The target is a STAS domain-containing protein from Streptomyces.

Target sequence: MRIPFTVTHTRSDRGRADVLSPAGEIDHEARPALERTLDALSRPVGQVHLDMARVTFMDSAGLHFLARLELLVGLDGGRLRVTGLGAQPSRVVDLARTLPSLPDLLVSADCVR

Starting minibinder sequence: SEELRRRFLARWRFLLRMYRAFQERARAPGLSPEERADAESVVRRSRIELESVRDEYRAELAREEAAQ

The predicted pose of the binder on its target:
């Protein structure tokens, strides 16, 4: 089955700067592409810009991806910037943040709608 | 392997925590219709993904054992 989900990944020639631009729906079918993207990050992770402007839907797979990305960036002492969260992804992130049993998502990220 | 087990446990624990938390939230009052639909979608998809993650892990263990 073909997955409509894609990720555009741009790296700086100077290293340690990555732009991630997923497009489509972030669900269970997106997992292989997201894992490949995380594996391809320049290490140690420096600056990561996650551009969510083309993401129309996400569920638990999206939350898991955000949590993993934030963790990886933080472990390496880098910085995460998130832009373009649409209405549905914003609602899911905001709901997750209200749940005391879940880790606070995107607390170390510079998040701009 | 230890790395395979570690990745599985990290994914499993996060998904299970999400499943339970969103299930509880979806049953409580105070959500807009859009928020309730999103919470219910997370619950449904988390359960499916929990099963998928477990099955994938078991298959990978079987492949590692067969390669030995």
């Amino acid at each position: 089955m073909r997955i409509p989900f894609t990720v555009t990944h741009t790296r700086s020639d100077r290293g340690r700067a990555d732009v991630l631009s997923p497009a489509g729906e972030i669900d269970h079918e997106a997992r292989p592409a997201l894992e490949r993207t995380l594996d391809a990050l320049s290490r140690p992770v420096g600056q990561v810009h996650l551009d969510m402007a083309r993401v129309t839907f996400m569920d638990s797979a999206g939350l898991h991806f955000l949590a993993r990305l934030e963790l990886l960036v933080g472990l390496d002492g880098g910085r995460l910037r998130v832009t373009g969260l649409g209405a549905q992804p914003s609602r899911v992130v905001d709901l997750a943040r209200t749940l005391p049993s879940l880790p606070d998502l995107l607390v170390s990220a510079d998040c701009v709608r | 392997s230890e790395e395979l087990r570690r990745r599985f446990l990290a994914r499993w624990r996060f998904l299970l925590r999400m499943y339970r938390a969103f299930q509880e939230r979806a049953r409580a009052p105070g959500l807009s219709p859009e928020e309730r639909a999103d919470a219910e979608s997370v619950v449904r998809r988390s359960r499916i993904e929990l099963e998928s993650v477990r099955d994938e892990y078991r298959a990978e263990l079987a492949r590692e054992e067969a390669a030995q």

Every structure and every effect on binding described here was predicted by computer, and none was measured.

We began with R11->Q + F22->L, both in the binder's first helix. R11 formed a salt bridge with the target's E35 but sat near the like charge of its R31, while F22 rested on a hydrophobic patch, the target's L63, L95, A96, L99 and L102. The predicted verdict was strongly destabilizing for binding. The mutant could not be placed with confidence. Leucine may have covered too little of the patch, although the lost salt bridge could also have mattered.

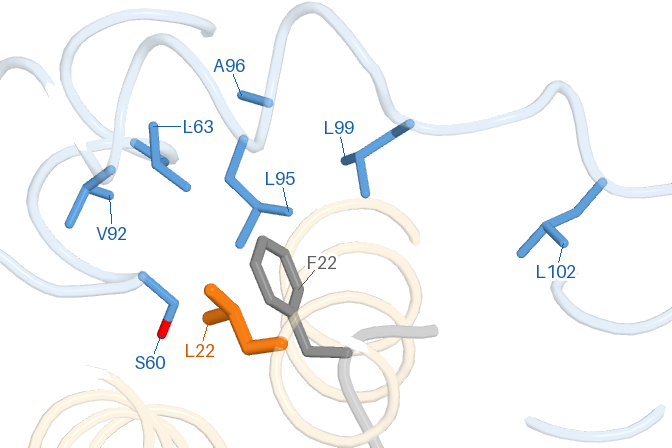
F22->L near the target's L63, L95 and L99, with the old side chain gray, the new one orange and target residues blue. These views use one predicted model apiece and draw its polar contacts as dashes; a bond that most other predictions lack is treated as absent in the text.

Binding was next evaluated for R11->L + F22->M + A39->R, which changed the same two positions plus an alanine in the second helix that grazed the target's L95. The combination was predicted to hurt binding badly, and no reliable pose emerged. Methionine lacks a flat ring, and arginine brings charge toward a greasy surface, so either could have contributed.

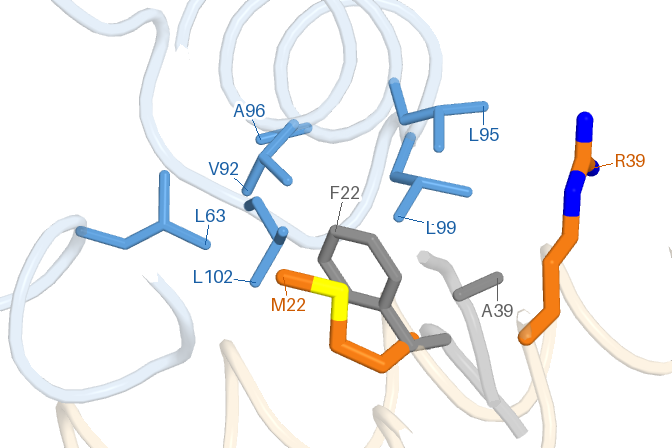
F22->M + A39->R laid onto the earlier pose, near the target's L63, V92 and L95.

D38->Q + E49->I removed two acids from the second helix. D38 had paired with the target's R91, hydrogen-bonded to Q88 and touched V92; E49 had paired with the target's R31 and hydrogen-bonded to S60. The computed consequence was greatly weakened binding, with the binder's position left uncertain. Giving up two salt bridges at once was a plausible cause.

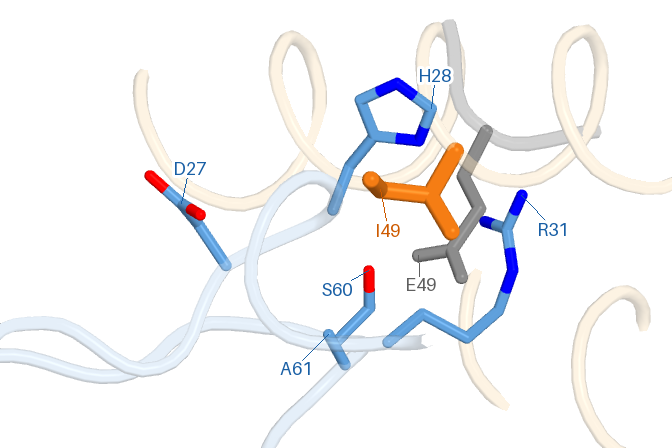
E49->I laid onto the earlier pose, near the target's H28, R31 and S60.

Then came L15->K + R25->I + R45->N. In the first helix, L15 brushed the target's S60 and R25 leaned on its L99. In the second, R45 lay against the target's F57 and formed salt bridges with D27 and D59. This mutant was expected to stick less well than the parent sequence, and its pose was unreliable. A short, neutral asparagine could hardly replace arginine between two acids, but the other substitutions may have shared the blame.

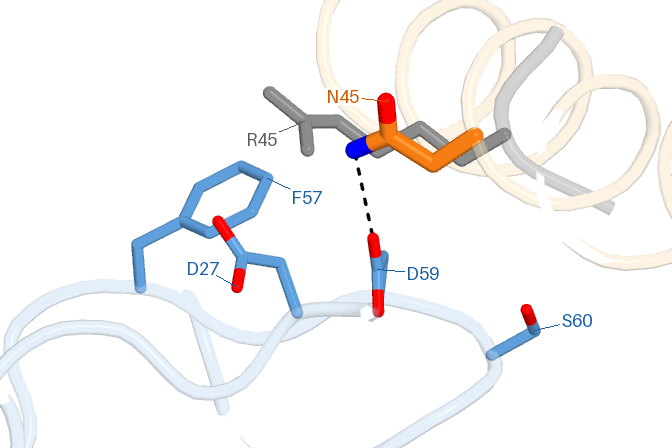
R45->N beside the target's D27, F57 and D59.

F22->Q + R45->F + E49->K altered the binder's ring on the leucine patch, its arginine between the target's aspartates and its glutamate opposite the target's R31. The computed verdict was destabilizing, with no trustworthy placement. Each substitution looked chemically mismatched: an amide among leucines, a hydrophobic ring among acids, and a positive charge facing another.

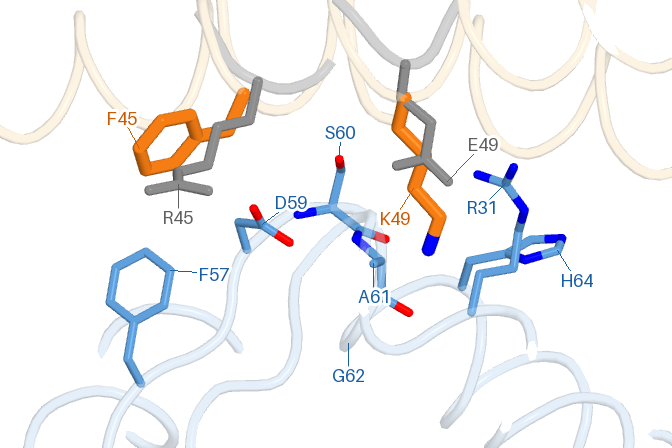
R45->F + E49->K laid onto the earlier pose, near the target's R31, F57 and D59.

We then evaluated F22->I alone, at the binder position nestled among the target's L63, L95, L99 and L102. It hurt predicted binding and left the pose in doubt. Here the loss belonged to one substitution. Since leucine, methionine and glutamine had also appeared only in losing mutants, I inferred that the patch preferred a broad aromatic ring to hydrophobicity alone.

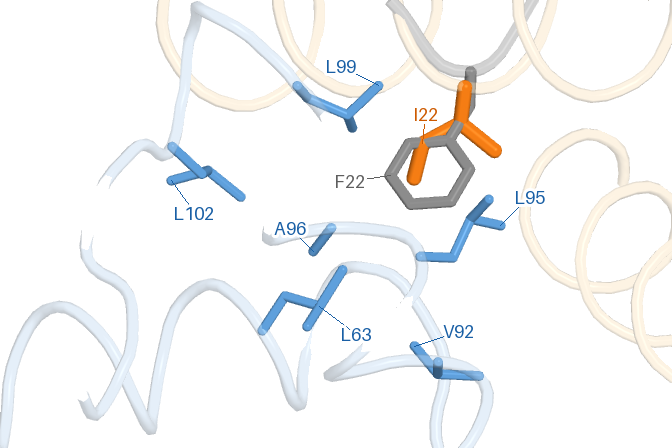
F22->I among the target's L63, L95, L99 and L102.

L31->F + E35->L changed a binder loop residue that just reached the target's L95 and a second-helix glutamate that lay against it. The modelled consequence was weakened binding, and no dependable complex was found. The old contacts did not explain why, though it showed that adding hydrophobic bulk near a leucine was no guarantee of improvement.

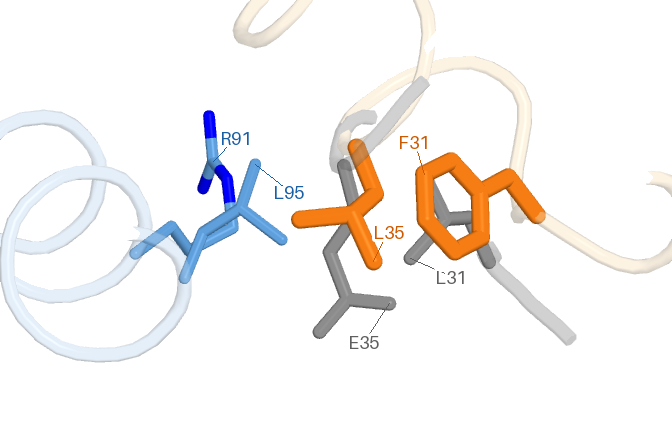
L31->F + E35->L near the target's R91 and L95.

E2->P + R11->D + F22->L were all in the first helix. E2 had no lasting target contact, R11 paired with the target's E35, and F22 covered the leucine patch. The mutant was predicted to hold on less well than the parent sequence and could not be positioned reliably. Losing the ring again was one suspect; putting an acid near the target's E35 was another.

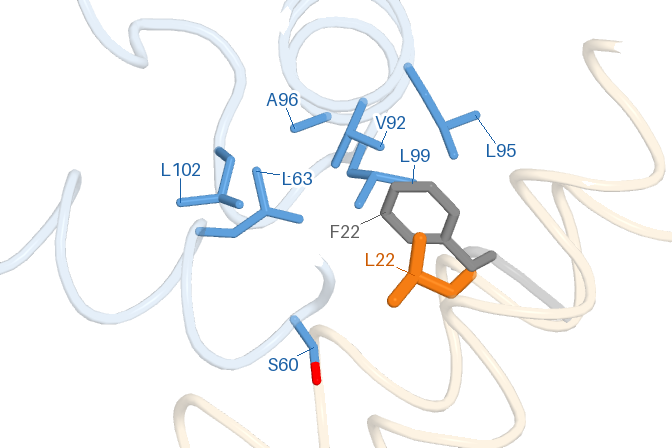
F22->L with the target's L63, V92, L95 and L102.

S41->V + S52->G replaced two second-helix serines, the first skimming the target's F57 and the second its H28 and R31. The predicted verdict was neutral. V41 settled against F57, while G52 had no steady contact. Elsewhere, the binder's F14 left the target's P103, and its E49 lost the salt bridge to R31. Gains and losses may have cancelled, and we kept the starting sequence as the parent.

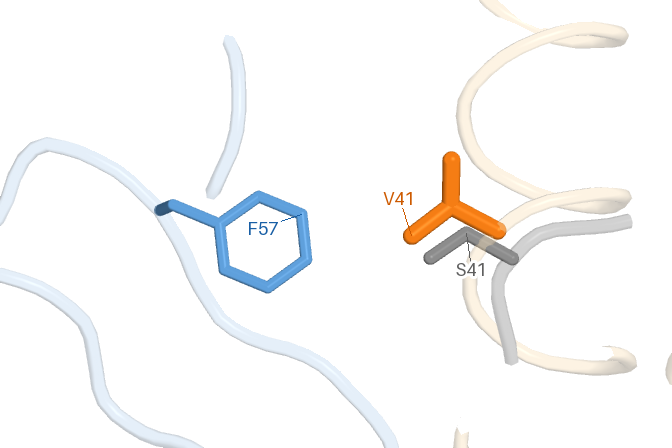
S41->V beside the target's F57.

Binding was evaluated for D38->Y + R45->K + E49->Q, covering the second-helix residues that formed salt bridges with the target's R91, its D27 and D59, and its R31, respectively. These substitutions hurt predicted binding severely, leaving no credible pose. Two charges had gone, and lysine, although positive, lacks arginine's broad, forked tip for engaging two acids. Their separate effects could not be untangled.

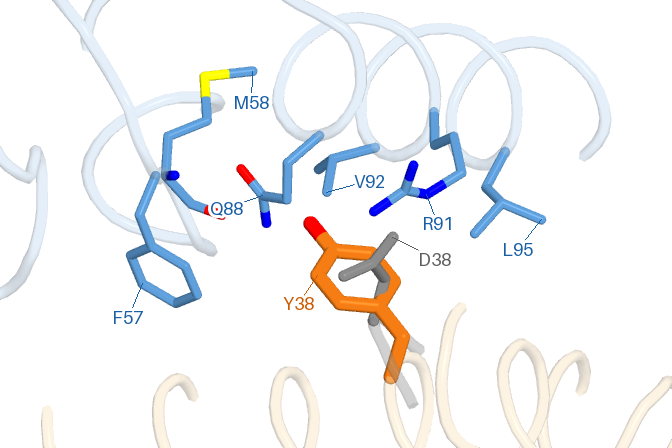
D38->Y laid onto the earlier pose, near the target's Q88, R91 and V92.

Next was R11->S + V42->I + S52->D. R11 had both attraction to the target's E35 and repulsion from its R31. In the second helix, V42 touched the target's D59, and S52 made only glancing contact with H28 and R31. The predicted consequence was strengthened binding, and this became the parent sequence.

S11 now hydrogen-bonded to the target's H64, I42 reached V92 as well as D59, and D52 rested on H28. The binder's L15, I48 and E49 gained contacts with H64, H28 and A61, respectively, while its A21 and F22 left L102 and its S46 lost a hydrogen bond to S60. Relieved repulsion and fuller packing may both have helped. Evidently R11's salt bridge was dispensable, at least in this combination.

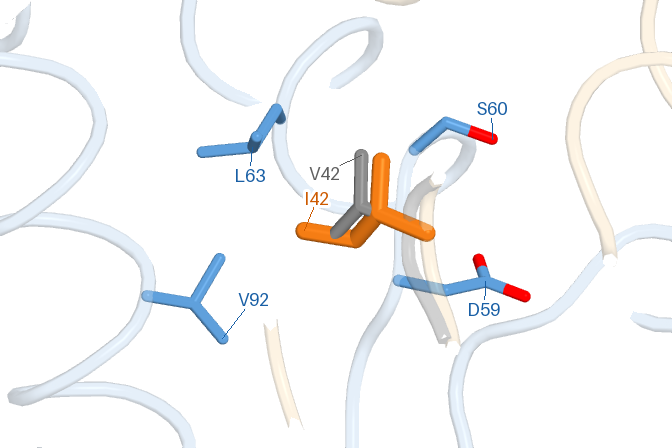
V42->I among the target's D59, S60, L63 and V92.

On this parent, D38->E lengthened the binder acid that engaged the target's Q88, R91 and V92. The mutant was predicted to stick far less well. E38 kept the R91 salt bridge but lost the other two contacts. The binder's R17 and E35 came off the target's L102 and L95, although its R25 reached L95 and its S46 regained S60. The extra carbon may have fitted poorly in this particular arrangement, even with the charge preserved.

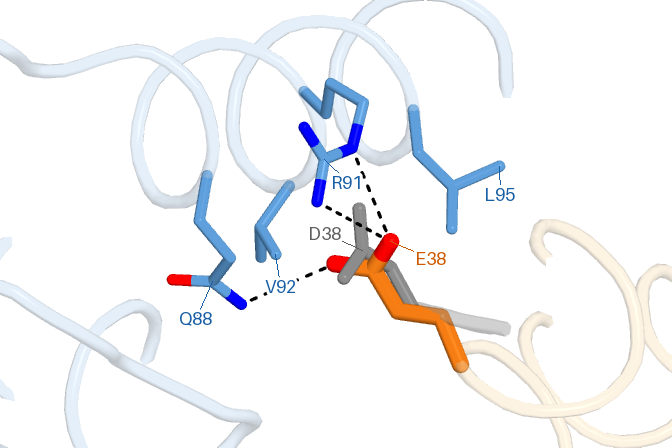
D38->E beside the target's Q88, R91, V92 and L95.

E49->Y replaced a second-helix glutamate that by now touched only the target's A61. The computed verdict was stabilizing, and we carried the tyrosine forward. Y49 lay against the target's H28, R31, S60, A61 and H64 and hydrogen-bonded to H64, while the binder's S46 recovered its hydrogen bond to S60. Tyrosine probably suited this partly polar site because it offered both a wide packing surface and a hydroxyl.

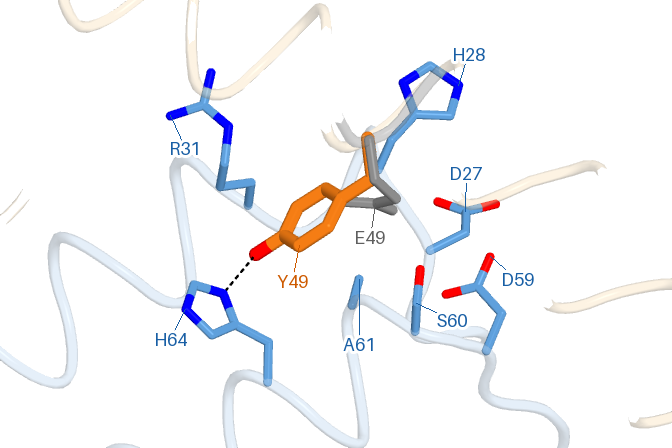
E49->Y among the target's H28, R31, S60, A61 and H64.

We evaluated F14->D + I48->R + Y49->Q. F14, in the first helix, covered the target's H64, A67 and P103; I48 touched its H28; and Y49 filled the site between H28 and H64. The combination was computed to hurt binding greatly. D14 scarcely reached H64, and R48 had no steady partner. Q49 kept H28 and hydrogen-bonded to D59 and S60. The binder's A21 regained L102, but its S11 and L15 lost H64 and its R17 lost S101. The new hydrogen bonds apparently could not make up for so much lost packing.

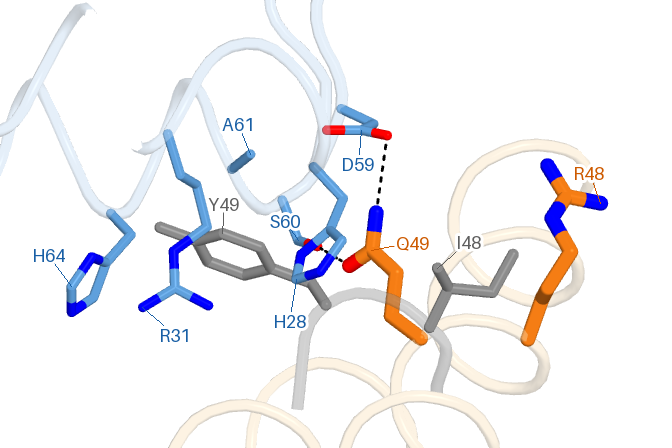
I48->R + Y49->Q near the target's H28, D59, S60 and H64.

R17->Y + R45->Y exchanged two binder arginines, the first lying on the target's S101 and L102, the second on F57 with salt bridges to D27 and D59. The expected consequence was sharply weakened binding. Y17 kept only S101, and Y45 hardly touched D59. New contacts from the binder's F14 to L102 and its R25 to T98 did not compensate. The lost salt bridges seemed the likeliest cause, consistent with the earlier mutants at position 45, though that position was never changed alone.

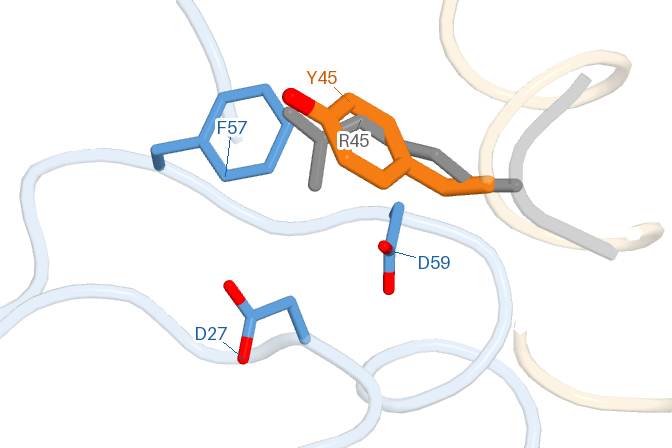
R45->Y beside the target's D27, F57 and D59.

I42->G removed the second-helix side chain that sat against the target's D59 and V92. This binder was modelled as sticking far less well than the parent sequence. It adopted a different pose, with G42 faintly touching the target's L71. Isoleucine probably helped seat the helix, whereas glycine would leave a gap and make the backbone more flexible.

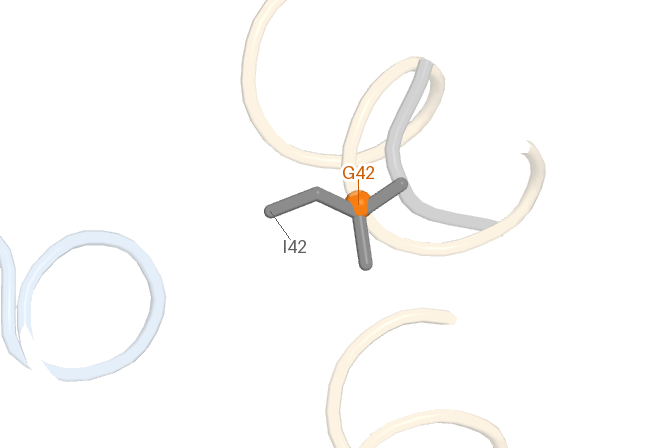
I42->G, with the old binder laid onto the new pose and no target residue close enough to draw.

L61->M changed a second-helix residue with no persistent target contact. The predicted verdict was neutral. Methionine made no such contact either, as one might expect away from the interface, and we retained leucine.

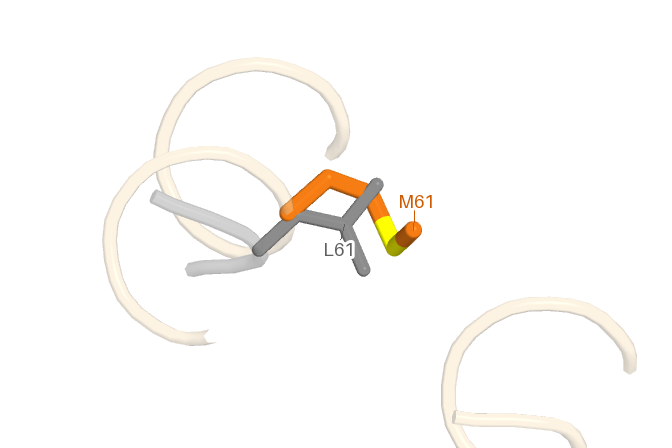
L61->M, with no target residue close enough to draw.

Binding was evaluated for W12->M + D38->E. W12, in the first helix, had no steady contact with the target, while D38 paired with its R91 and touched V92. The pair helped predicted binding and was kept. M12 still made no steady contact; E38 held R91 and lay against Q88. The binder's F14 gained the target's L63 and L102, and its L15 gained S60, while its R17, M18 and F22 lost L102, S60 and A96, respectively.

Remember that D38->E alone had been very unfavorable on an earlier parent. With M12 and Y49 present, the helices may have settled differently, but the contacts did not reveal which substitution deserved the credit.

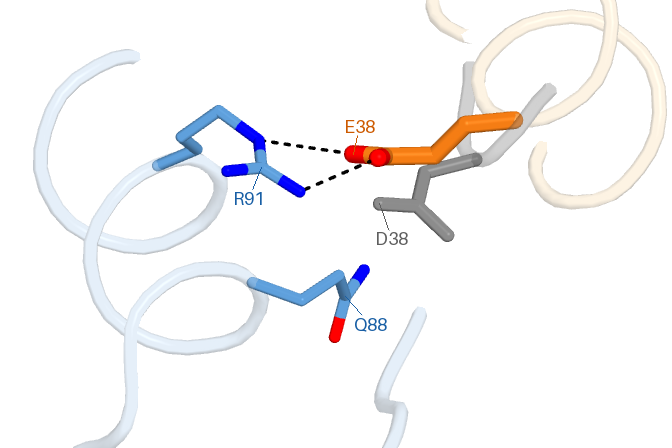
D38->E near the target's Q88 and R91, with the old binder laid onto the new pose.

That mutant was the best overall, with a confidently modelled interface and far better predicted binding than the start. It carried R11->S + W12->M + D38->E + V42->I + E49->Y + S52->D.

Final sequence: SEELRRRFLASMRFLLRMYRAFQERARAPGLSPEERAEAESIVRRSRIYLEDVRDEYRAELAREEAAQ

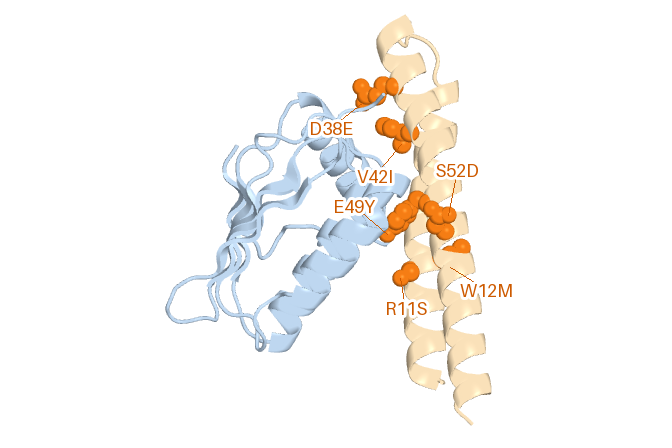
The final complex, with the target pale blue, the binder pale orange and side chains that differ from the start as orange spheres.

So what did this target want? From the first helix, the predictions favored a hydrophobic face: F14, M18, A21 and F22 spread over the target's L63, A67, V92, L95, A96, L99 and L102, with an aromatic ring at 22. Alongside it, the binder's small, polar S11 and its L15 met the target's H64.

From the second helix, they favored an acid at 38 opposite the target's R91, with the better length depending on context, and a branched hydrophobic residue at 42. They favored arginine at 45, which finished paired with the target's E25 and D27 despite the nearby R2. The binder's S46 hydrogen-bonded to S60, I48 covered H28, and tyrosine at 49, the one clear gain from a single substitution, spanned H28, R31, A61 and H64.

The predictions argued against removing the ring at binder position 22 or putting glycine at 42. Less decisively, because those substitutions came in groups, they also argued against replacing F14, R45 or Y49, or giving up the negative charge at 38.